Designing an antibody Fv against a phage head closure protein

How can a protein grip a surface rich in carboxylates? Acidic side chains are well hydrated, and covering them costs energy unless the binder supplies hydrogen bonds or opposite charges. This site, on a phage head closure protein from Eubacteriales, sets an acidic loop beside a short helix and strands bearing both charged and nonpolar groups. No experimental measurements are used here: every structure and binding effect is a computational prediction.

Target sequence: MFSEVIELIDIISKVDENGFEINEEIKTEVFANKKSISASEFYESQKLGYKLSVMFEIRVSDFDEHEFILYENKKYKIERTYQKNTEILEIVCSKVV

Starting Fv: VH: EVQLEESGGGLVTPGGSLRLSCAASGYSFNIHSMSWVRQTPEKRLEWVAFIKARSSIKSYPDTVKGRFTISRDDAKNTLYLQMSSLQSEDTAMYYCTRVFLFSMDYWGRGTTLTVSS VL: QAVVTQESALTTSPGETVTLTCRSSTGAVTTSNYANWVQEKPDHLFTGLIGAYGDRLAGVPVRFSGSLIGGKAALTITGAQTEDEAIYFCALRYNYLYVFGGGTKLTVL

Modelled complex:
Amino acid sequence: MFSEVIELIDIISKVDENGFEINEEIKTEVFANKKSISASEFYESQKLGYKLSVMFEIRVSDFDEHEFILYENKKYKIERTYQKNTEILEIVCSKVV
Amino acid sequence: EVQLEESGGGLVTPGGSLRLSCAASGYSFNIHSMSWVRQTPEKRLEWVAFIKARSSIKSYPDTVKGRFTISRDDAKNTLYLQMSSLQSEDTAMYYCTRVFLFSMDYWGRGTTLTVSS
Amino acid sequence: QAVVTQESALTTSPGETVTLTCRSSTGAVTTSNYANWVQEKPDHLFTGLIGAYGDRLAGVPVRFSGSLIGGKAALTITGAQTEDEAIYFCALRYNYLYVFGGGTKLTVL
Repeated sequence: MFSEVIELIDIISKVDENGFEINEEIKTEVFANKKSISASEFYESQKLGYKLSVMFEIRVSDFDEHEFILYENKKYKIERTYQKNTEILEIVCSKVV
Repeated sequence: EVQLEESGGGLVTPGGSLRLSCAASGYSFNIHSMSWVRQTPEKRLEWVAFIKARSSIKSYPDTVKGRFTISRDDAKNTLYLQMSSLQSEDTAMYYCTRVFLFSMDYWGRGTTLTVSS
Repeated sequence: QAVVTQESALTTSPGETVTLTCRSSTGAVTTSNYANWVQEKPDHLFTGLIGAYGDRLAGVPVRFSGSLIGGKAALTITGAQTEDEAIYFCALRYNYLYVFGGGTKLTVL
């Protein structure tokens, strides 16, 4: 049973009524399990130039090419995904600065 | 086993229209993004359309924007590409692909479109 | 418009290690480009090979690996086999837009 709620974020570019390009966020609530980041994952992220902050398990069926999440009113970039099995996807996230 | 099968290719004169279909099986079509990719006679791959599974998000390169429309019918497990205002440079083998985890992991065998007078 | 550049051809021998590269005209290739690799074998047989994070896709032999090295995406074949003779394309993503490289013809003699 997943104990957390996160929002998966899509960004759509639109043109407003004045002709200016704007971005709109589409948010989808999904259930998640928060996971600990291992020491090896932490060191690998430092080598790649990003700082991992949080990791979640979500259902594979809830994921549709999302690049960002919202968790506790903070935006995170999904840096990596790993499919554990047919049902569970791990998403590894860094805080957006 | 994931299987993708394109159909609907043929010979069309410039300015004409054609709709391609892609029948999908062996996976949960309704939860996966899909795309169309073409291979030109020069053997170059060009992405031409992308559609997400559970939203209205679609995207196209400028070369086909306004002329091509990707769509899907989840009840029939079928992907479509409606093409209009076809030109000679649209001549290619057209493939449907599944997109999962940002990767085009499964490809069909393709269907040929020839645009010629 | 982004241009994705690959070697046009490479030759190797069975048992050798070979690395194919994929460069972006916009700058260094990062994890935000979701570099993925596709193999084309004769009769227009396309299969996904390496996913966006360097993961081997289903059924792909362990000799194939993907990485980001020196601002490029790289496909490495460790211990090439004769059946690895094929054309290899990389694809980079730019904000919902995919751009393919020109493909690398790998010959295994």

Binder residues carry the label VH or VL, and unlabelled residues belong to the target. Numbering is sequential along each chain rather than by an antibody scheme. Each trial modifies the template, meaning the best design so far, and is compared with it.

Trial 1. VH A53L alters a CDR-H2 residue whose backbone hydrogen-bonds to D64. VH F102Y alters a CDR-H3 ring lying against F63, E65 and E67. The pair is predicted to destabilize the complex. No reliable binding geometry emerges; both substitutions add bulk near the acidic loop, so either might crowd it.

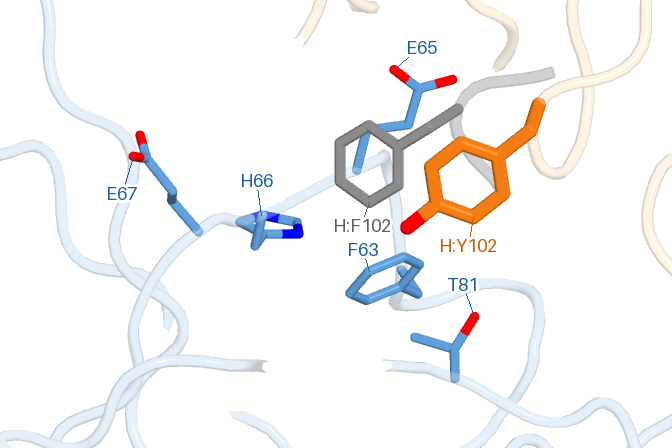
VH F102Y beside F63, E65, H66 and E67, with the old side chain gray, the new one orange and target residues blue. Dashes in these pictures mark polar contacts in a single prediction; the discussion ignores those that don't recur across predictions.

Trial 2. VH L101A shortens the leucine touching F63 and L89, while VL Y53R replaces the CDR-L2 ring covering E79, R80 and T81. Destabilization is predicted, and the Fv's placement becomes uncertain. Lost nonpolar surface could be responsible, as could a positive charge near R80.

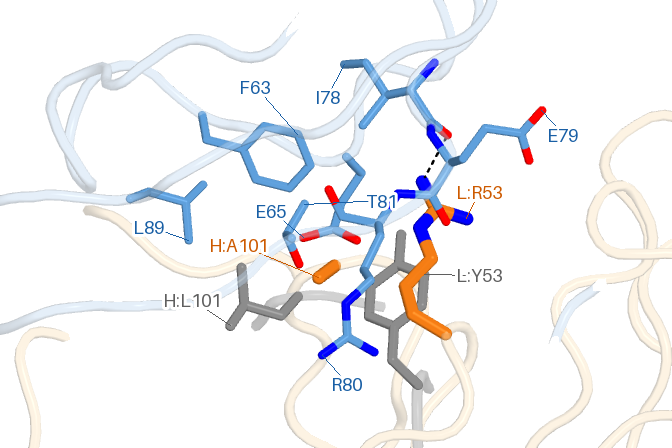
VL Y53R and VH L101A with F63, E79, R80, T81 and L89.

Trial 3. VH K52L replaces a lysine that forms a salt bridge with D10 and hydrogen-bonds to the D64 backbone. VH L101N changes the leucine against F63 and L89. Together they are predicted to destabilize the complex severely, leaving no dependable pose. Both plausibly mismatch their surroundings, with hydrocarbon facing acids and an amide facing hydrocarbon.

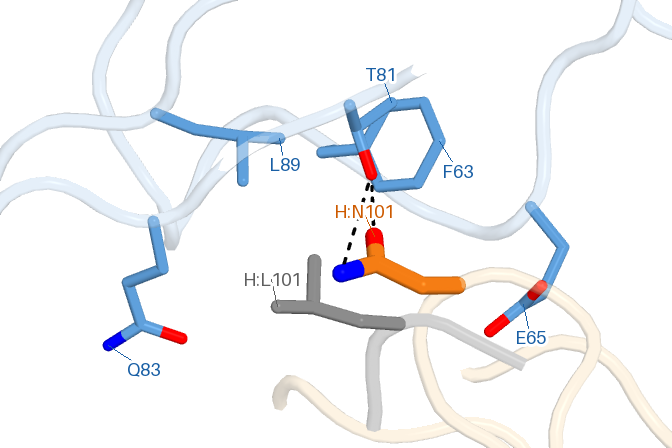
VH L101N near F63, T81 and L89.

Trial 4. VH R54K exchanges the arginine that hydrogen-bonds to the S61 backbone, and VH F100Y adds a hydroxyl to the ring against V60 and Q83. Predicted stability is essentially unchanged, so the template stays. The lysine keeps the S61 bond and adds bonds to D62 and D64, while the tyrosine hydrogen-bonds to Q83 but leaves V60. Gains and losses may cancel.

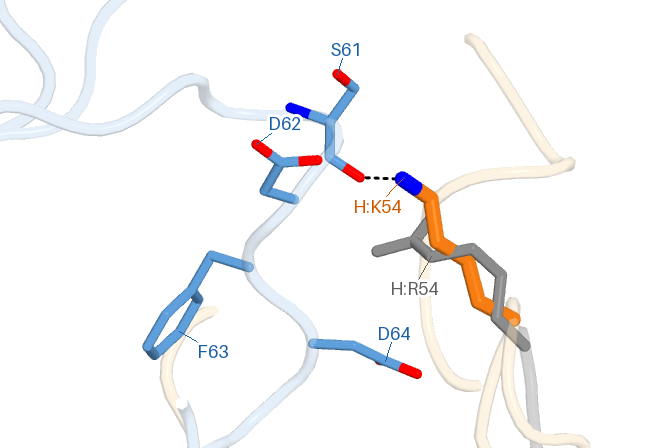
VH R54K alongside S61, D62 and D64.

Trial 5. VH F100H puts an imidazole in place of the phenyl ring touching V60 and Q83. This is predicted to destabilize the complex, and no trustworthy pose results. A smaller, more polar ring probably makes a poorer partner for valine.

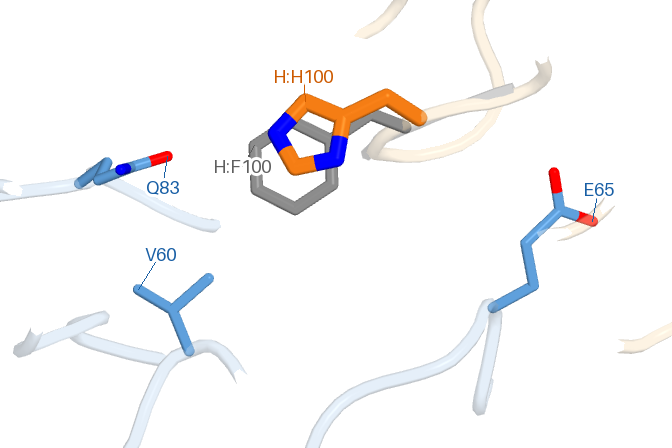
VH F100H with V60, E65 and Q83.

Trial 6. VH F50Y modifies a CDR-H2 residue that only grazes E65, and VH F102L replaces the ring against F63, E65 and E67. The predicted effect is destabilizing. With the binding geometry unresolved, a loss of flat aromatic surface on the loop is only one possible cause.

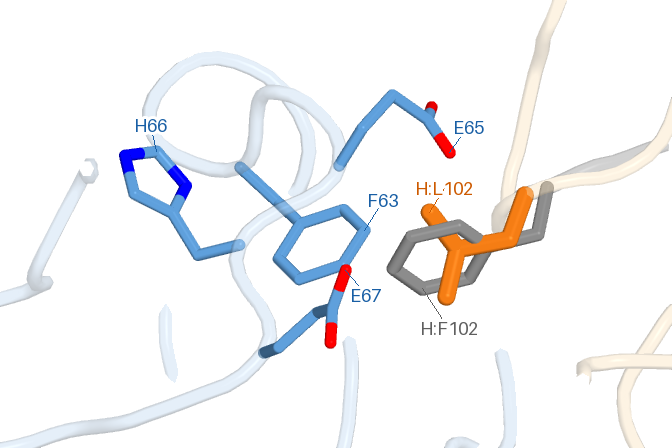
VH F102L next to F63, E65, H66 and E67.

Trial 7. VH R54K now comes alone, again replacing the arginine bonded to the S61 backbone. It is predicted to stabilize the complex and enters the template. Here the lysine merely brushes D64, while VH V99 gains contact with E65; these contacts do not readily explain the benefit. Comparison with trial 4 suggests that VH F100Y offset it there.

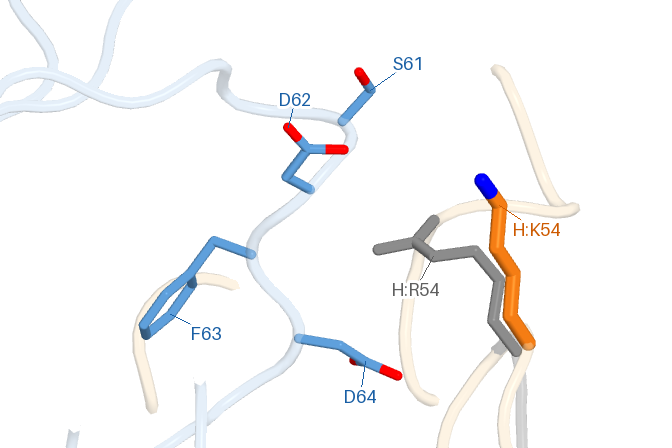
VH R54K near S61, D62, F63 and D64.

Trial 8. VH S33E replaces the CDR-H1 serine that hydrogen-bonds to D64. A large destabilization is predicted, with no credible pose. The likely reason is that a longer, negatively charged side chain is forced toward D64 and E65.

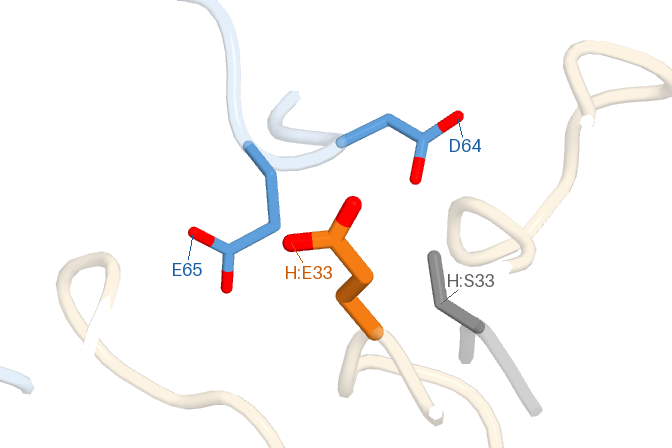
VH S33E beside D64 and E65.

Trial 9. VH K54R restores arginine where lysine brushes D64, and VH S55Y enlarges a serine that scarcely reaches D10. The pair is predicted to stabilize the complex and is carried forward. The arginine contacts S61, D62 and D64. The tyrosine lies against D10 and I26 and hydrogen-bonds to T28. As the only remaining difference from the starting Fv, VH S55Y earns the credit, probably by extending the interface across the strands.

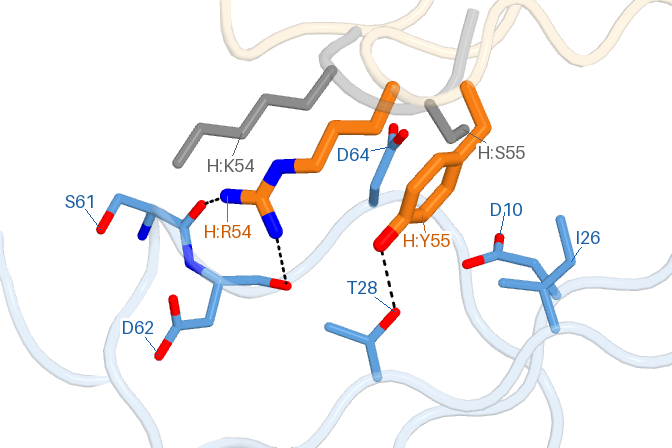
VH K54R and VH S55Y with D10, I26, T28, S61, D62 and D64.

Trial 10. VH L101H replaces the leucine now nestled against F63, T81 and L89. On its own it is predicted to destabilize the complex strongly. Histidine keeps the backbone bond to E65 and adds a hydrogen bond to T81, but loses F63, and VH F100 loses V60. One new polar bond apparently cannot repay the disturbed hydrophobic packing.

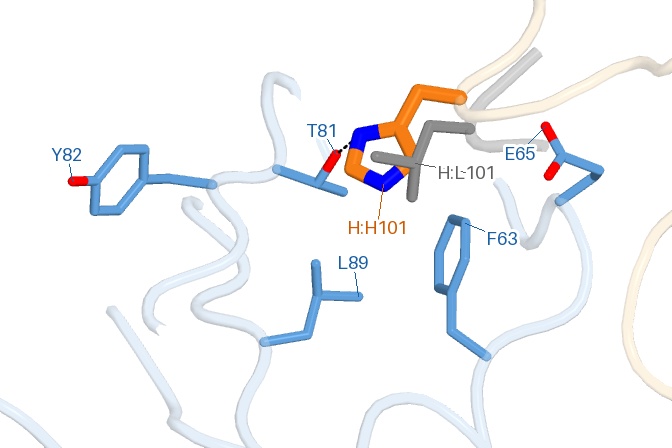
VH L101H among F63, E65, T81 and L89.

Trial 11. VH F50I changes the ring grazing E65, and VH L101F enlarges the leucine against F63, T81 and L89. The complex is predicted to be destabilized. The isoleucine makes no lasting contact, and the phenylalanine keeps those three neighbours but loses the backbone bond to E65. VH R54 and VH F100 also lose contacts, suggesting a shifted fit.

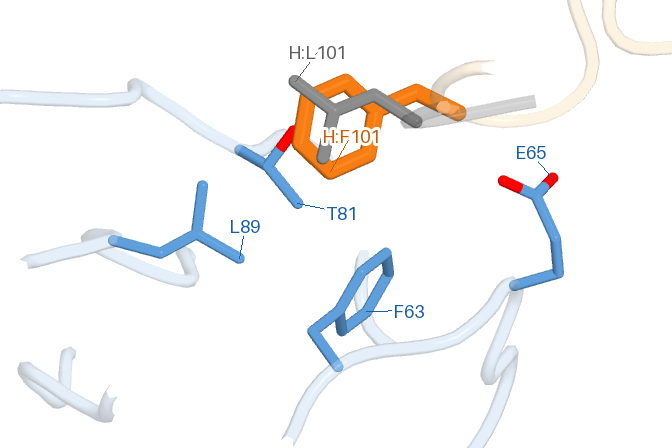
VH L101F with F63, E65, T81 and L89.

Trial 12. VH S56K changes a CDR-H2 serine with no persistent target contact, and VH V99F enlarges the CDR-H3 valine touching E65. Stabilization is predicted, and both join the template. The phenylalanine stays against E65, VH F102 gains contact with F63, and VH R54 shifts toward T28. The lysine has no steady partner. Fuller packing or long-range attraction to the acidic surface could help, but the two effects cannot be separated.

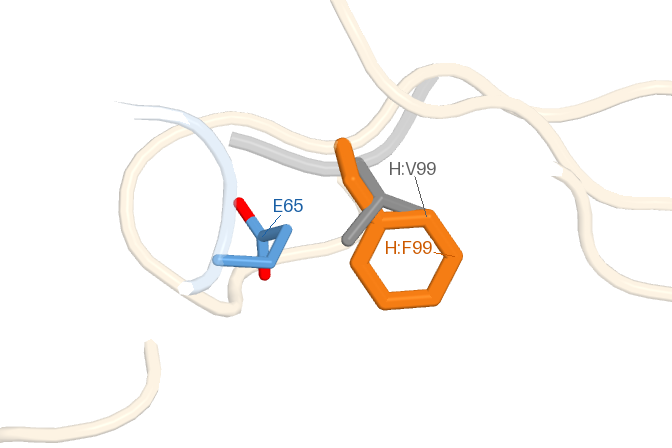
VH V99F next to E65.

Trial 13. VH I31Y replaces the CDR-H1 isoleucine against S61, and VH R54Y replaces the arginine touching T28 and the D62 backbone. These substitutions are predicted to destabilize the complex. Both tyrosines reach S61, and VH Y54 also touches D64, but VH Y55 loses D10. Removing a positive charge among acids may contribute.

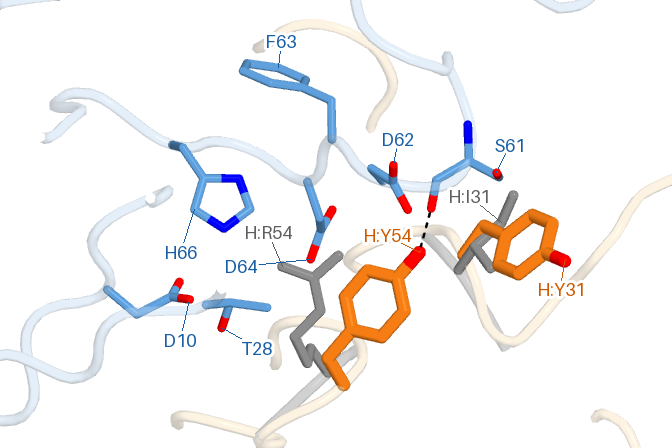
VH R54Y and VH I31Y near D10, T28, S61, D62 and D64.

Trial 14. VH L101F replaces the leucine against F63 and L89, while VL R93S removes the CDR-L3 arginine paired with E67. The predicted result is severe destabilization. The ring adds contact with Q83, but VH F100 loses V60 and the serine finds no stable partner. VL Y96 now touches E67, yet cannot balance its charge. The broken salt bridge is a likely contributor, though it is not tested alone.

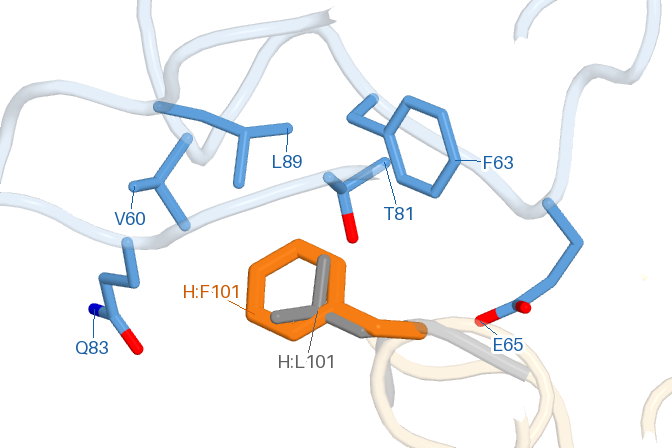
VH L101F amid V60, F63, Q83 and L89.

Trial 15. VH Y55K replaces the tyrosine spanning D10, I26 and T28, and VH L101F again replaces the leucine against F63 and L89. This combination is predicted to destabilize the complex. The lysine only skims D10, T28 and D64, suggesting that charge is a poor substitute for the ring. The phenylalanine adds T81 and Q83, while VH F100 loses Q83, so the adjacent rings may compete for space.

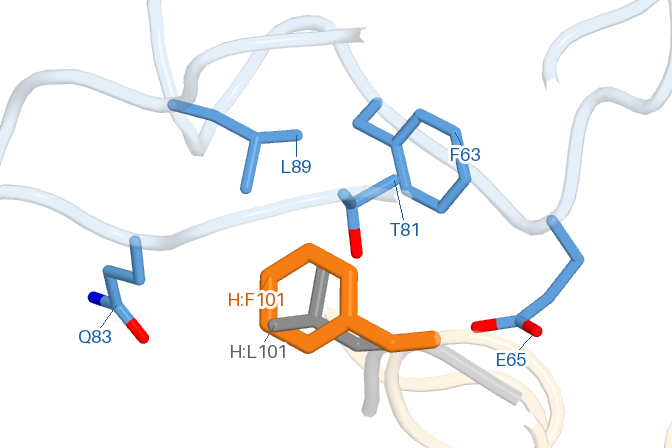
VH L101F beside F63, T81, Q83 and L89.

Trial 16. VH F102W enlarges the ring lying along F63, E65, H66 and E67, and VL Y34T shortens the CDR-L1 tyrosine touching E67. No clear change in stability is predicted, and the template stands. Tryptophan retains F63 and E65, threonine has no lasting contact, and VH F50 settles against E65. Those two contacts with E67 seem dispensable in this combination.

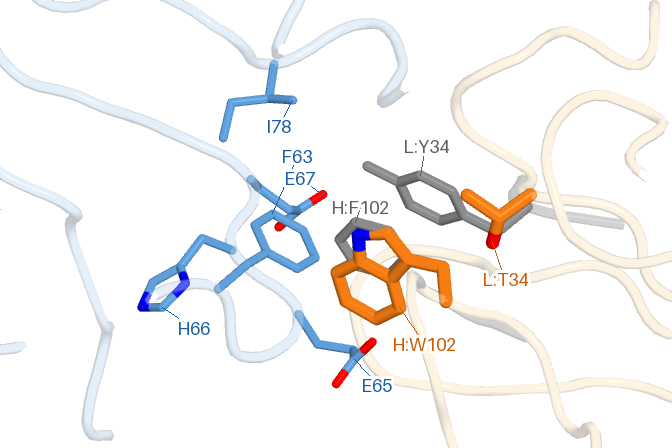
VH F102W and VL Y34T with F63, E65, H66 and E67.

Trial 17. VH S33A removes the hydroxyl of a serine hydrogen-bonded to D64, and VL S32D replaces the CDR-L1 serine hydrogen-bonded to K77. Together they are predicted to stabilize the complex, and both are kept. Alanine only lightly touches D64 and E65, aspartate forms a salt bridge with K77, and VH L101 regains T81. The new ion pair may outweigh the lost hydrogen bonds and repulsion from nearby E79, although neither substitution is isolated.

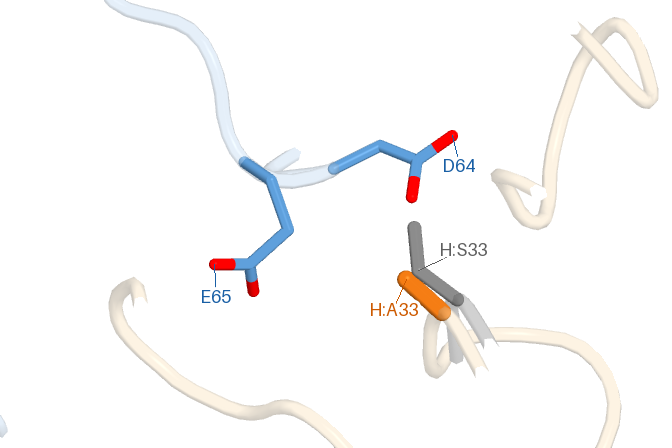
VH S33A near D64 and E65.

The best design overall comes from trial 17 and carries VH S33A, S55Y, S56K and V99F together with VL S32D. Its interface is modelled with confidence, and its complex is predicted to be much more stable than the starting one.

Final Fv: VH: EVQLEESGGGLVTPGGSLRLSCAASGYSFNIHAMSWVRQTPEKRLEWVAFIKARYKIKSYPDTVKGRFTISRDDAKNTLYLQMSSLQSEDTAMYYCTRFFLFSMDYWGRGTTLTVSS VL: QAVVTQESALTTSPGETVTLTCRSSTGAVTTDNYANWVQEKPDHLFTGLIGAYGDRLAGVPVRFSGSLIGGKAALTITGAQTEDEAIYFCALRYNYLYVFGGGTKLTVL

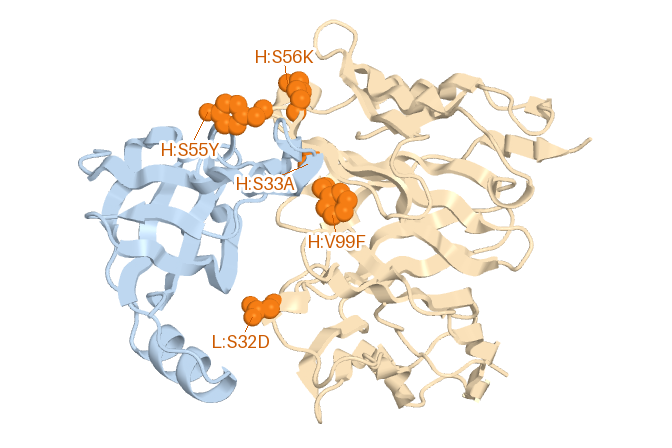
The whole final complex, with the target pale blue, the binder pale orange and side chains that differ from the start as orange spheres.

What does this target want? The predictions favor a nonpolar CDR-H3 centre, with phenylalanine at VH 100 against V60, leucine at VH 101 against F63, T81 and L89, and an aromatic ring at VH 102 along the acidic loop. Backbone hydrogen bonds from VH A53 to D64, and from VH L101 and VH F102 to E65, hold that loop.

Around this centre, the favored design matches charges: VH K52 with D10, VH R54 with D62, VL R93 with E67, VL D32 with K77 and VL D55 with R80. Lysine also serves at VH 54. Tyrosines at VH 55 and VL 53 cover the strands, and VH 33 stays small and uncharged.

The clearest things to avoid are glutamate at VH 33 and histidine at VH 100 or VH 101. Phenylalanine at VH 101 and removal of the charge at VH 52, VH 54 or VL 93 are also disfavored, although that evidence comes only from paired substitutions.